# Shaping a minibinder against an AraC effector-binding domain

A phenylalanine, followed in its loop by a proline and an aspartate, marks one side of the binding site on the target, an AraC effector-binding domain-containing protein from Thalassotalea marina. An 85-residue minibinder meets this site mainly through its second and third helices.

Target sequence: MPIEQEKFTVSIINLPDIQVATLRHIGDPNNVMTTVGKFIEWRRQYHTPPSVSDTYNLLYADPDDVEPQDYQFDICAQTDQPIENQDYGVFTQKIAGGRYAMLKFTGPDSQLSYPLSYLYGTWLEQQGHELRDAPCVIKRIKMFPDVPHHLTEIEILLPIN

Starting binder: MFRFLSRMSRSERAFALIFLSYFLQYFLRYLRDGDPEFGRNEPRYLENFREFAHDMFDDEEEFQEFLEYLESQGFDVDRLRDLYR

Co-folded model of the target and the binder:
């Protein structure tokens, strides 16, 4: 049975531009684990652990809607200074500031379709907001194994006009 | 492909793999080397992983197959071998 009455609390917030060191994965989603591991090792060596630099992911498309070779996923760490690292392929970009719909979600990533469907399918229609041409942003708040995996916490940040 | 992944849509698999990658790299490499309190925190990390393993795998055989896959990818899984039990 679909969860017809499930509602999520969504807030409208304003964000500044957020500068992030980024490792971009392009290709089969099943290979993302290698890319994430490479970035985490980079963070360890370059002193940007989650305790001092916020972790973001940028989502450009639903994996079900693109061919695997075209799937893109950005893993990011907030940084105060531009970072260029040719050995790891890490580069600096900005998460554009402005208005965002923010939804806090507790649960494993395998359940992300529920809050995302609510945001894109229900909330936008009811509120009349329009999307900006920018990726959906995931901010990682509480990460496994610091907390049990069912208590993992993220903010889903949907850029709106 | 492991059975728990085959029960998921492509979107769910992609996200689950990202989540699992964070755990493996964060626990096995980053926290061990970068957490000055790792000795105090390790029992909590292992218990959280044990819970995760029981939620994601049907039995010890599936868990051990997963560990063998991780070893084939270069991960050190020695501390996890007895964790499902």
């Amino acid at each position: 049975m679909p969860i017809e009455q499930e509602k999520f609390t969504v807030s409208i917030i304003n964000l500044p531009d957020i500068q992030v060191a980024t490792l971009r994965h392009i290709g089969d989603p099943n290979n993302v684990m290698t890319t994430v591991g490479k970035f985490i090792e980079w963070r360890r060596q370059y002193h940007t652990p989650p305790s001092v630099s916020d972790t973001y992911n940028l989502l450009y498309a639903d994996p079900d809607d693109v061919e695997p070779q075209d799937y893109q996923f950005d893993i990011c760490a907030q940084t105060d200074q531009p970072i260029e690292n040719q050995d790891y392929g890490v580069f600096t970009q900005k998460i554009a500031g402005g208005r965002y719909a923010m939804l806090k979600f507790t649960g494993p990533d395998s359940q992300l379709s529920y809050p995302l469907s609510y945001l894109y399918g229900t909330w936008l229609e009811q509120q009349g907001h329009e999307l900006r041409d920018a990726p959906c942003v995931i901010k990682r708040i509480k990460m496994f194994p610091d907390v049990p995996h069912h208590l993992t916490e993220i903010e889903i940040l949907l850029p709106i006009n | 492909m492991f059975r728990f992944l085959s029960r998921m849509s492509r979107s769910e698999r992609a996200f689950a793999l990202i989540f699992l990658s964070y755990f493996l790299q964060y626990f096995l490499r980053y926290l061990r080397d970068g957490d000055p309190e790792f000795g105090r925190n390790e029992p909590r990390y292992l218990e959280n992983f044990r819970e995760f393993a029981h939620d994601m795998f049907d039995d010890e055989e599936e868990f051990q197959e997963f560990l063998e896959y991780l070893e084939s990818q270069g991960f050190d899984v020695d501390r996890l071998r007895d964790l499902y039990r």

All structures and binding effects here are computed, and none has been tested by experiment. Each variant mutates the binder, beginning from the best design so far, and its mutations carry forward only if predicted binding improves.

## 1. Y26R + F49Y

Binder Tyr26, in helix 2, rests on target Pro50 and Pro145 and hydrogen-bonds to Asp146. Binder Phe49, in helix 3, touches target Phe144. Is Y26R + F49Y a good idea for binding?

Prediction: A bad idea; modeled binding drops. Tyr49 still meets Phe144, but Arg26 only grazes Asp146, and binder Tyr22 loses its hydrogen bond to target Asn57. Losing both proline contacts may contribute, though the added hydroxyl at 49 could also matter.

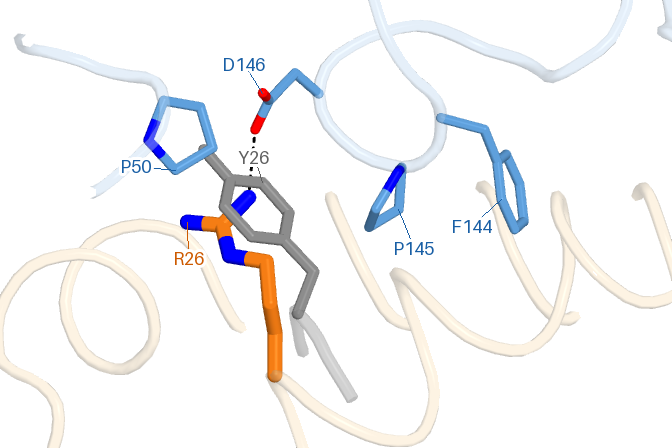
Y26R beside target Pro50, Pro145 and Asp146, with the old side chain gray, the new one orange and target residues blue. Dashes in these pictures mark polar contacts in a single prediction; the description keeps to bonds found in a majority of the models.

## 2. R10H + L17W + F52Q + Y69W

In the binder, Arg10 forms a salt bridge with target Asp64, Leu17 touches target Asn30, Phe52 lies against target Phe144 and His149, and Tyr69 in helix 4 brushes target Met33. Do these four mutations damage binding?

Prediction: They do; computed binding suffers badly. All four new residues make contacts, but the salt bridge disappears, and binder Phe15, Ile18 and Tyr22 each lose a hydrophobic partner. New hydrogen bonds from Trp17 and Gln52 apparently cannot compensate.

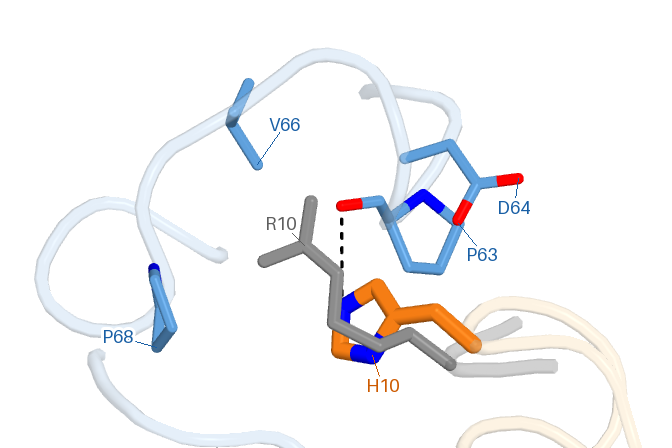
R10H beside target Pro63 and Asp64.

## 3. L17N + N48L

Binder Leu17 touches target Asn30. In helix 3, binder Asn48 sits against target Phe144 and Pro148 and hydrogen-bonds to the Pro145 backbone. Is L17N + N48L harmful or helpful to the complex?

Prediction: Very harmful. Asn17 gains a hydrogen bond to Asn30, while Leu48 keeps the packing but has no amide to bond with the backbone. That bond may position the binder on the loop, although either mutation could be responsible.

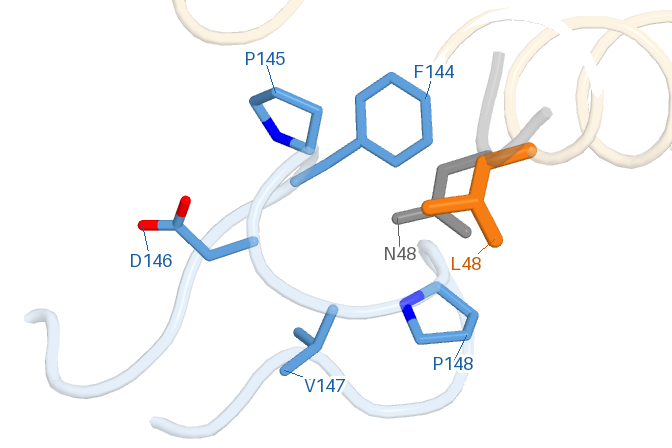
N48L beside the target loop from Phe144 to Pro148.

## 4. E12F + F23Y + Q25M + Y26N

Along binder helix 2, Glu12 skims target Ser110 and Ser113, Phe23 meets target Phe144 and Pro145, Gln25 meets target Gly37 and Ile40, and Tyr26 contacts target Pro50, Pro145 and Asp146. Is making all four mutations a good idea or a bad one?

Prediction: Neither, really. Expected binding holds steady, though the binder shifts. Phe12 now reaches target Pro29 and Asn30, Tyr23 reaches Pro50, Met143 and Asp146, and Met25 covers Met33, Val36 and Ile40. This packing may offset the contacts that the shorter Asn26 gives up.

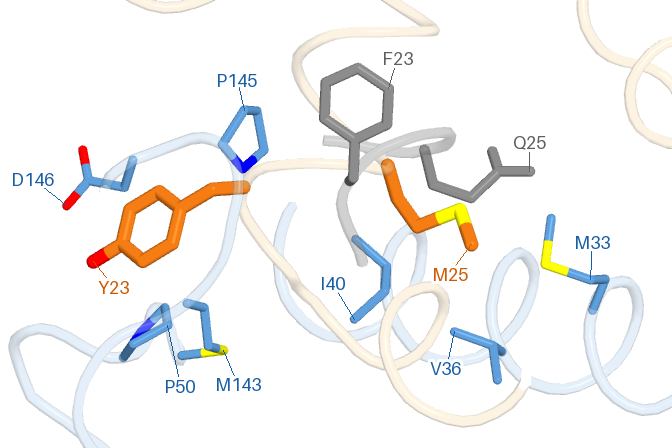
F23Y and Q25M near target Met33, Ile40, Pro50 and Met143, with the old binder laid onto the new pose.

## 5. Y26K + F27M

Binder Tyr26 and Phe27 both lean on target Pro145, and the tyrosine also contacts Pro50 and Asp146. Does Y26K + F27M damage binding?

Prediction: It doesn't; modeled binding is stable. Met27 makes no lasting contact, but Lys26 keeps Pro145 and forms a salt bridge with Asp146. The earlier arginine does neither, suggesting that placement matters more than positive charge alone.

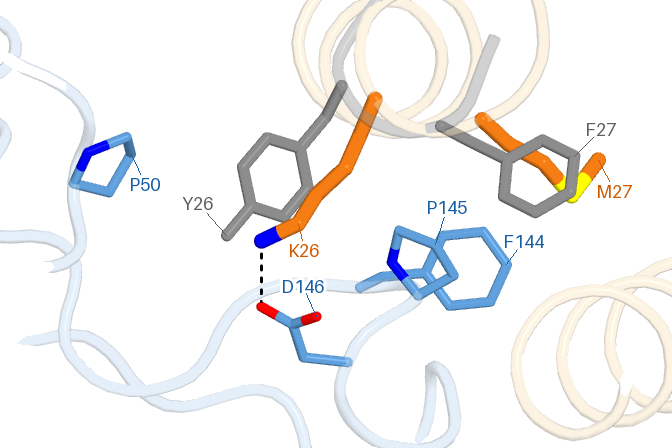
Y26K and F27M beside target Pro50, Pro145 and Asp146.

## 6. F15L + N48R

Binder Phe15 nestles against target Leu59, Asp109 and Leu112, while binder Asn48 bonds to the target's Pro145 backbone. Is F15L + N48R harmful or helpful?

Prediction: Severely harmful. The binder cannot be placed reliably, so its new contacts are unknown. Arginine may be too long to replace asparagine at the loop, but the smaller residue at 15 could share the blame.

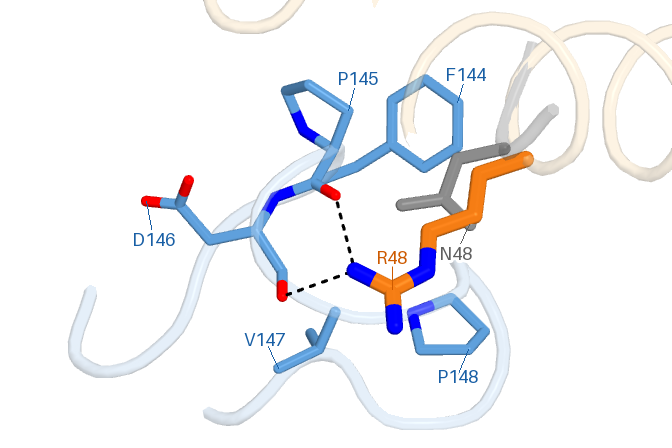
N48R with target Phe144, Pro145 and Pro148.

## 7. A16I + L31V

In binder helix 2, Ala16 hardly reaches target Ser110, and Leu31 has no consistent target partner. Is A16I + L31V a good or bad idea?

Prediction: Neither; computed binding stays level. Ile16 still only brushes Ser110 and Val31 remains unengaged, so these side chains probably add little to the interface.

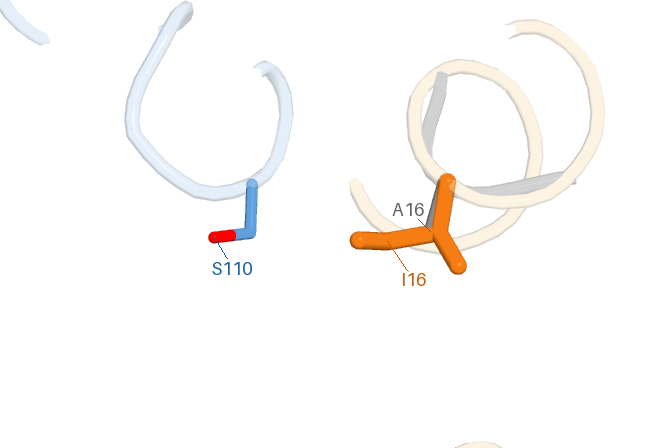
A16I beside target Ser110.

## 8. S21F + N48F

Binder Ser21 lies against Met33 and Val36 on a target helix, and binder Asn48 holds the loop around target Pro145. Does putting phenylalanine at both positions damage binding?

Prediction: It does; expected binding falls sharply, and no dependable arrangement of the complex emerges. A ring at 21 may crowd the target helix, while one at 48 cannot supply the hydrogen bond to the loop.

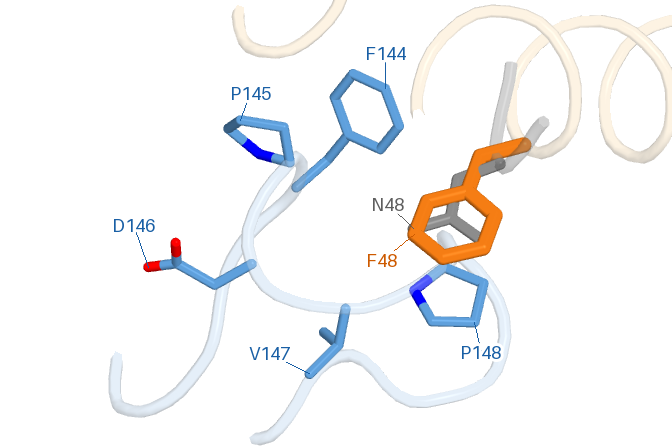
N48F with target Phe144, Pro145 and Pro148.

## 9. F23M + Q25M

Binder Phe23 rests on target Phe144 and Pro145, and binder Gln25 on target Gly37 and Ile40. Does F23M + Q25M help or harm the complex?

Prediction: Neither; it is roughly neutral. Met23 retains Phe144 but loses Pro145, and Met25 retains both partners. Flexible, nonpolar methionine seems an adequate substitute at both positions.

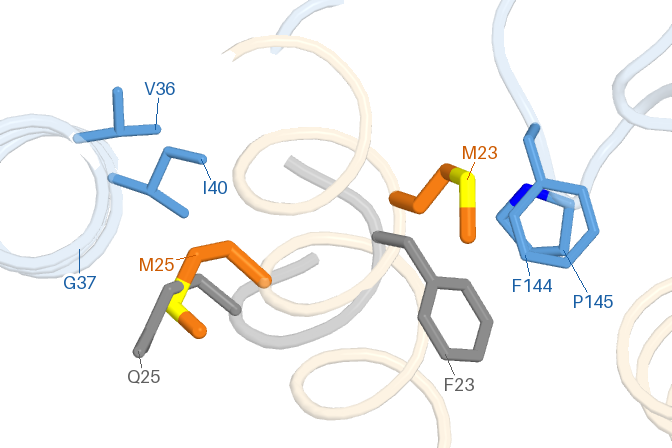
F23M and Q25M beside target Gly37, Ile40, Phe144 and Pro145.

## 10. F19K + Q25V

Binder Phe19 touches target Asp109, Phe144, His149 and Thr152, while binder Gln25 touches target Gly37 and Ile40. Is F19K + Q25V a good idea?

Prediction: Neither good nor bad; modeled binding holds. Lys19 keeps Phe144 and forms a salt bridge with Asp109, which may repay the lost aromatic packing. Val25 preserves both contacts.

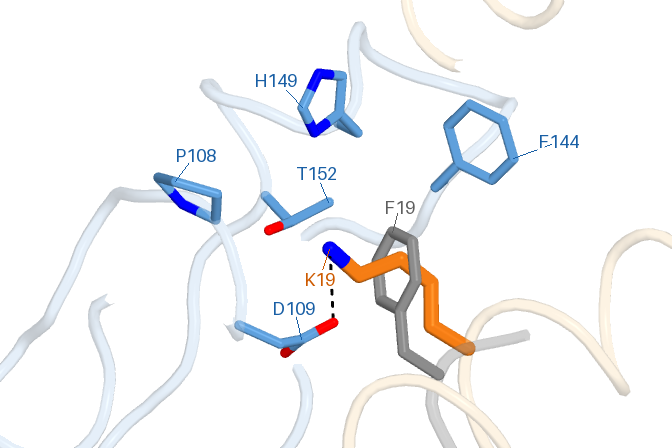
F19K among target Asp109, Phe144, His149 and Thr152.

## 11. L31F + F52I

Binder Leu31 makes no regular target contact, whereas binder Phe52 sits against target Phe144 and His149. Does L31F + F52I damage binding?

Prediction: It does; computed binding suffers greatly, and the binder's position becomes too uncertain to read contacts. Branched isoleucine may replace a flat ring poorly beside two aromatic residues, though extra bulk at 31 could also disturb the binder.

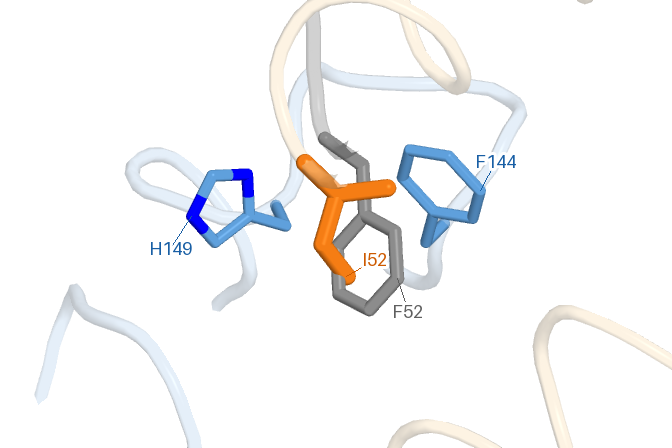
F52I with target Phe144 and His149.

## 12. S11I + A14V + I18M + F19A

On binder helix 2, Ser11 hydrogen-bonds to target Asp62 and Asp64, Ala14 touches target Pro29 and Pro63, Ile18 meets target Val32 and Phe73, and Phe19 contacts target Asp109, Phe144, His149 and Thr152. Are these four mutations harmful or helpful?

Prediction: Helpful, and this variant replaces the starting binder as the best design so far. Ile11 trades the hydrogen bonds for packing against target Pro63 and Leu116. Val14 fits among target Pro29, Val32, Tyr71 and Phe73, and Met18 extends to Val36, Asn57, Phe73 and Arg140. Ala19 is nearly out of contact. Broader nonpolar packing plausibly outweighs the losses, but no single mutation can be credited.

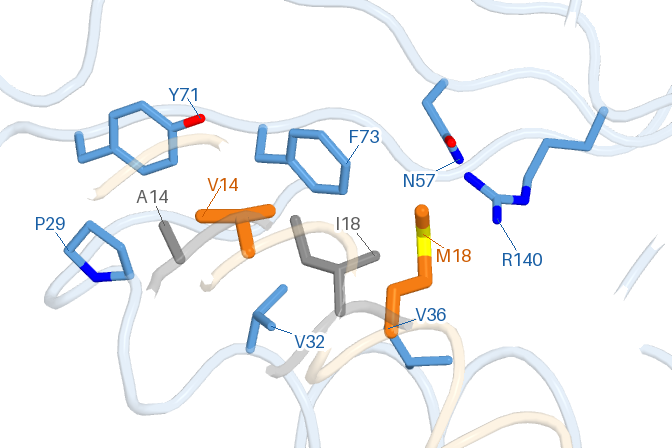
A14V and I18M among target Pro29, Val32, Val36, Asn57, Tyr71 and Phe73.

## 13. A16V + S21A

In the updated binder, Ala16 grazes target Asp109, while Ser21 touches target Met33 and Val36 and hydrogen-bonds to the Met33 backbone. Is A16V + S21A a good idea or a bad one?

Prediction: A good idea; predicted affinity rises, and both mutations join the best design so far. Val16 reaches target Asp109 and Ser110. Ala21 keeps both neighbors without the hydrogen bond, and binder Tyr22 gains one to target Arg43. Valine may fill a small gap, while alanine may suit the nonpolar patch better than serine.

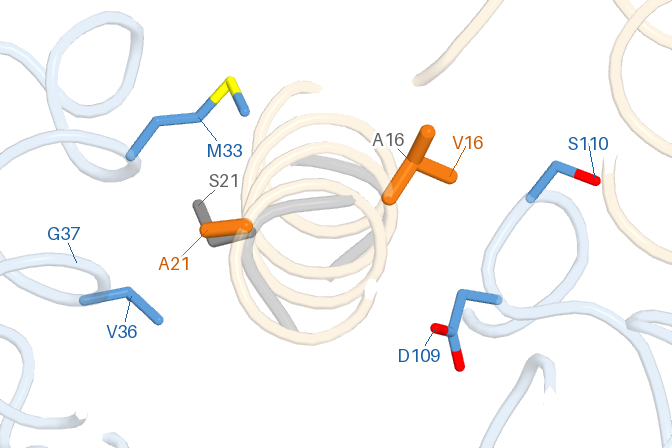
A16V and S21A beside target Met33, Val36, Asp109 and Ser110.

## 14. Q25H + F52L

Binder Gln25 now touches only target Ile40, and binder Phe52 still meets target Phe144 and His149. Does Q25H + F52L damage binding?

Prediction: It does; modeled binding weakens. His25 adds target Gly37 and Leu52 keeps both partners, but binder Tyr22 loses its bond to target Arg43. Every replacement of Phe52 accompanies a decline, hinting that its ring matters, though it is never mutated alone.

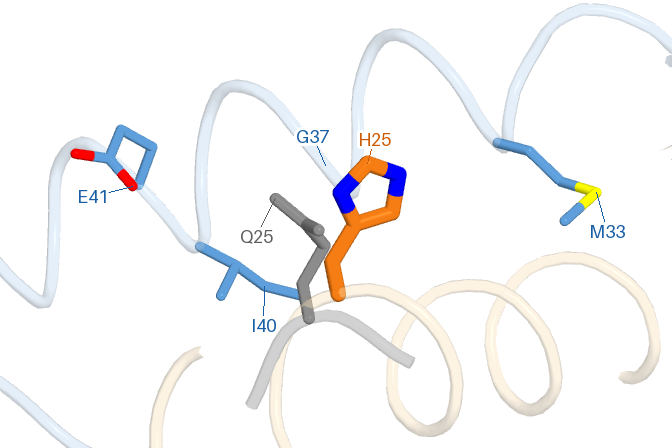
Q25H beside target Gly37 and Ile40.

## 15. F23Y + Q25Y

Binder Phe23 lies on target Phe144 and Pro145, and binder Gln25 on target Ile40. Is F23Y + Q25Y harmful or helpful?

Prediction: Harmful. Both tyrosines keep the old contacts, and Tyr25 adds target Gly37. As with His25, however, binder Tyr22 loses target Arg43 and binder Tyr26 loses target Pro49. A ring at 25 may nudge these neighbors out of place.

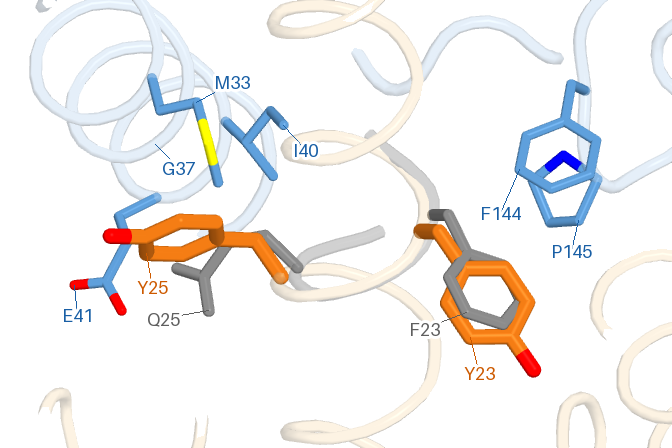
F23Y and Q25Y beside target Gly37, Ile40, Phe144 and Pro145.

## 16. R10Y + F15V

Binder Arg10 contacts target Pro63 and pairs with Asp64. Binder Phe15 is surrounded by target Asn57, Leu59, Phe73, Asp109, Leu112 and Ile138. Is R10Y + F15V a good or bad idea?

Prediction: Neither, really; expected binding is about the same. Val15 retains only Phe73, Asp109 and Leu112. Tyr10 gives up the salt bridge but lies against target Pro29, Pro63, Pro68 and Tyr71 and hydrogen-bonds to the Gly27 and Pro68 backbones. Gains at 10 may balance losses at 15.

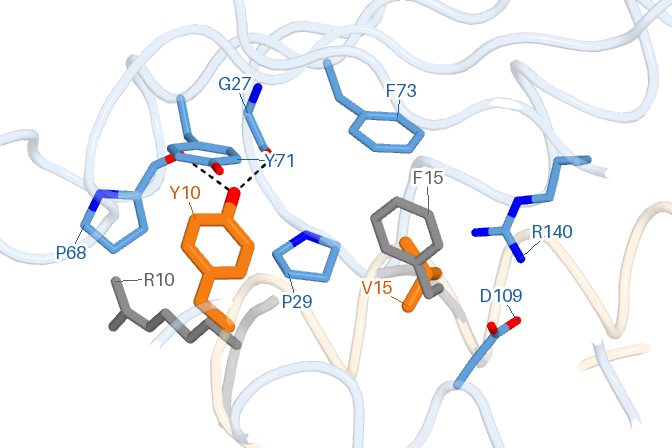
R10Y and F15V among target Pro29, Pro68, Tyr71, Phe73 and Asp109.

## What this target wants

The best design overall is variant 13, carrying S11I + A14V + A16V + I18M + F19A + S21A. Its predicted binding is far better than the starting binder's, and its interface is modeled with confidence.

Final binder: MFRFLSRMSRIERVFVLMALAYFLQYFLRYLRDGDPEFGRNEPRYLENFREFAHDMFDDEEEFQEFLEYLESQGFDVDRLRDLYR

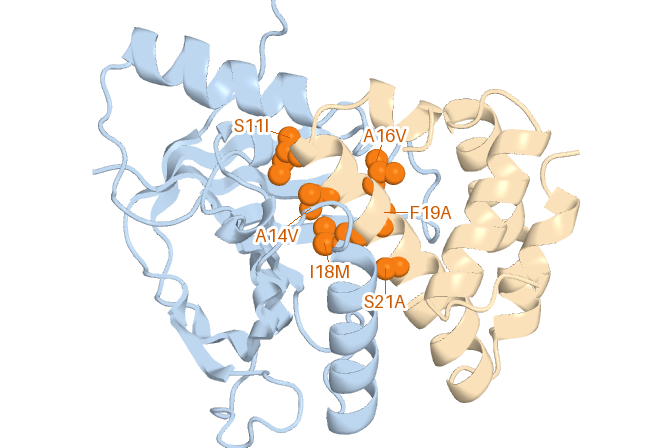
The final complex, with the target pale blue, the binder pale orange and side chains that differ from the start as orange spheres.

The predictions favor nonpolar side chains at binder positions 11, 14, 15 and 18, covering the target surface around Val32, Leu59 and Phe73. They also favor valine at 16 together with a small alanine at 21, the latter facing target Met33 and Val36. Position 19 need not be aromatic.

At the target's Phe144 loop, they favor keeping binder Asn48 for its hydrogen bond to the backbone and Phe52 for its ring. Binder Tyr22, never mutated, links target Val36, Ile40 and Arg43. The changes to avoid appear to be replacing Asn48 or Phe52 and placing rings at binder positions 21 or 25. Because every variant combines mutations, each of these preferences remains an inference.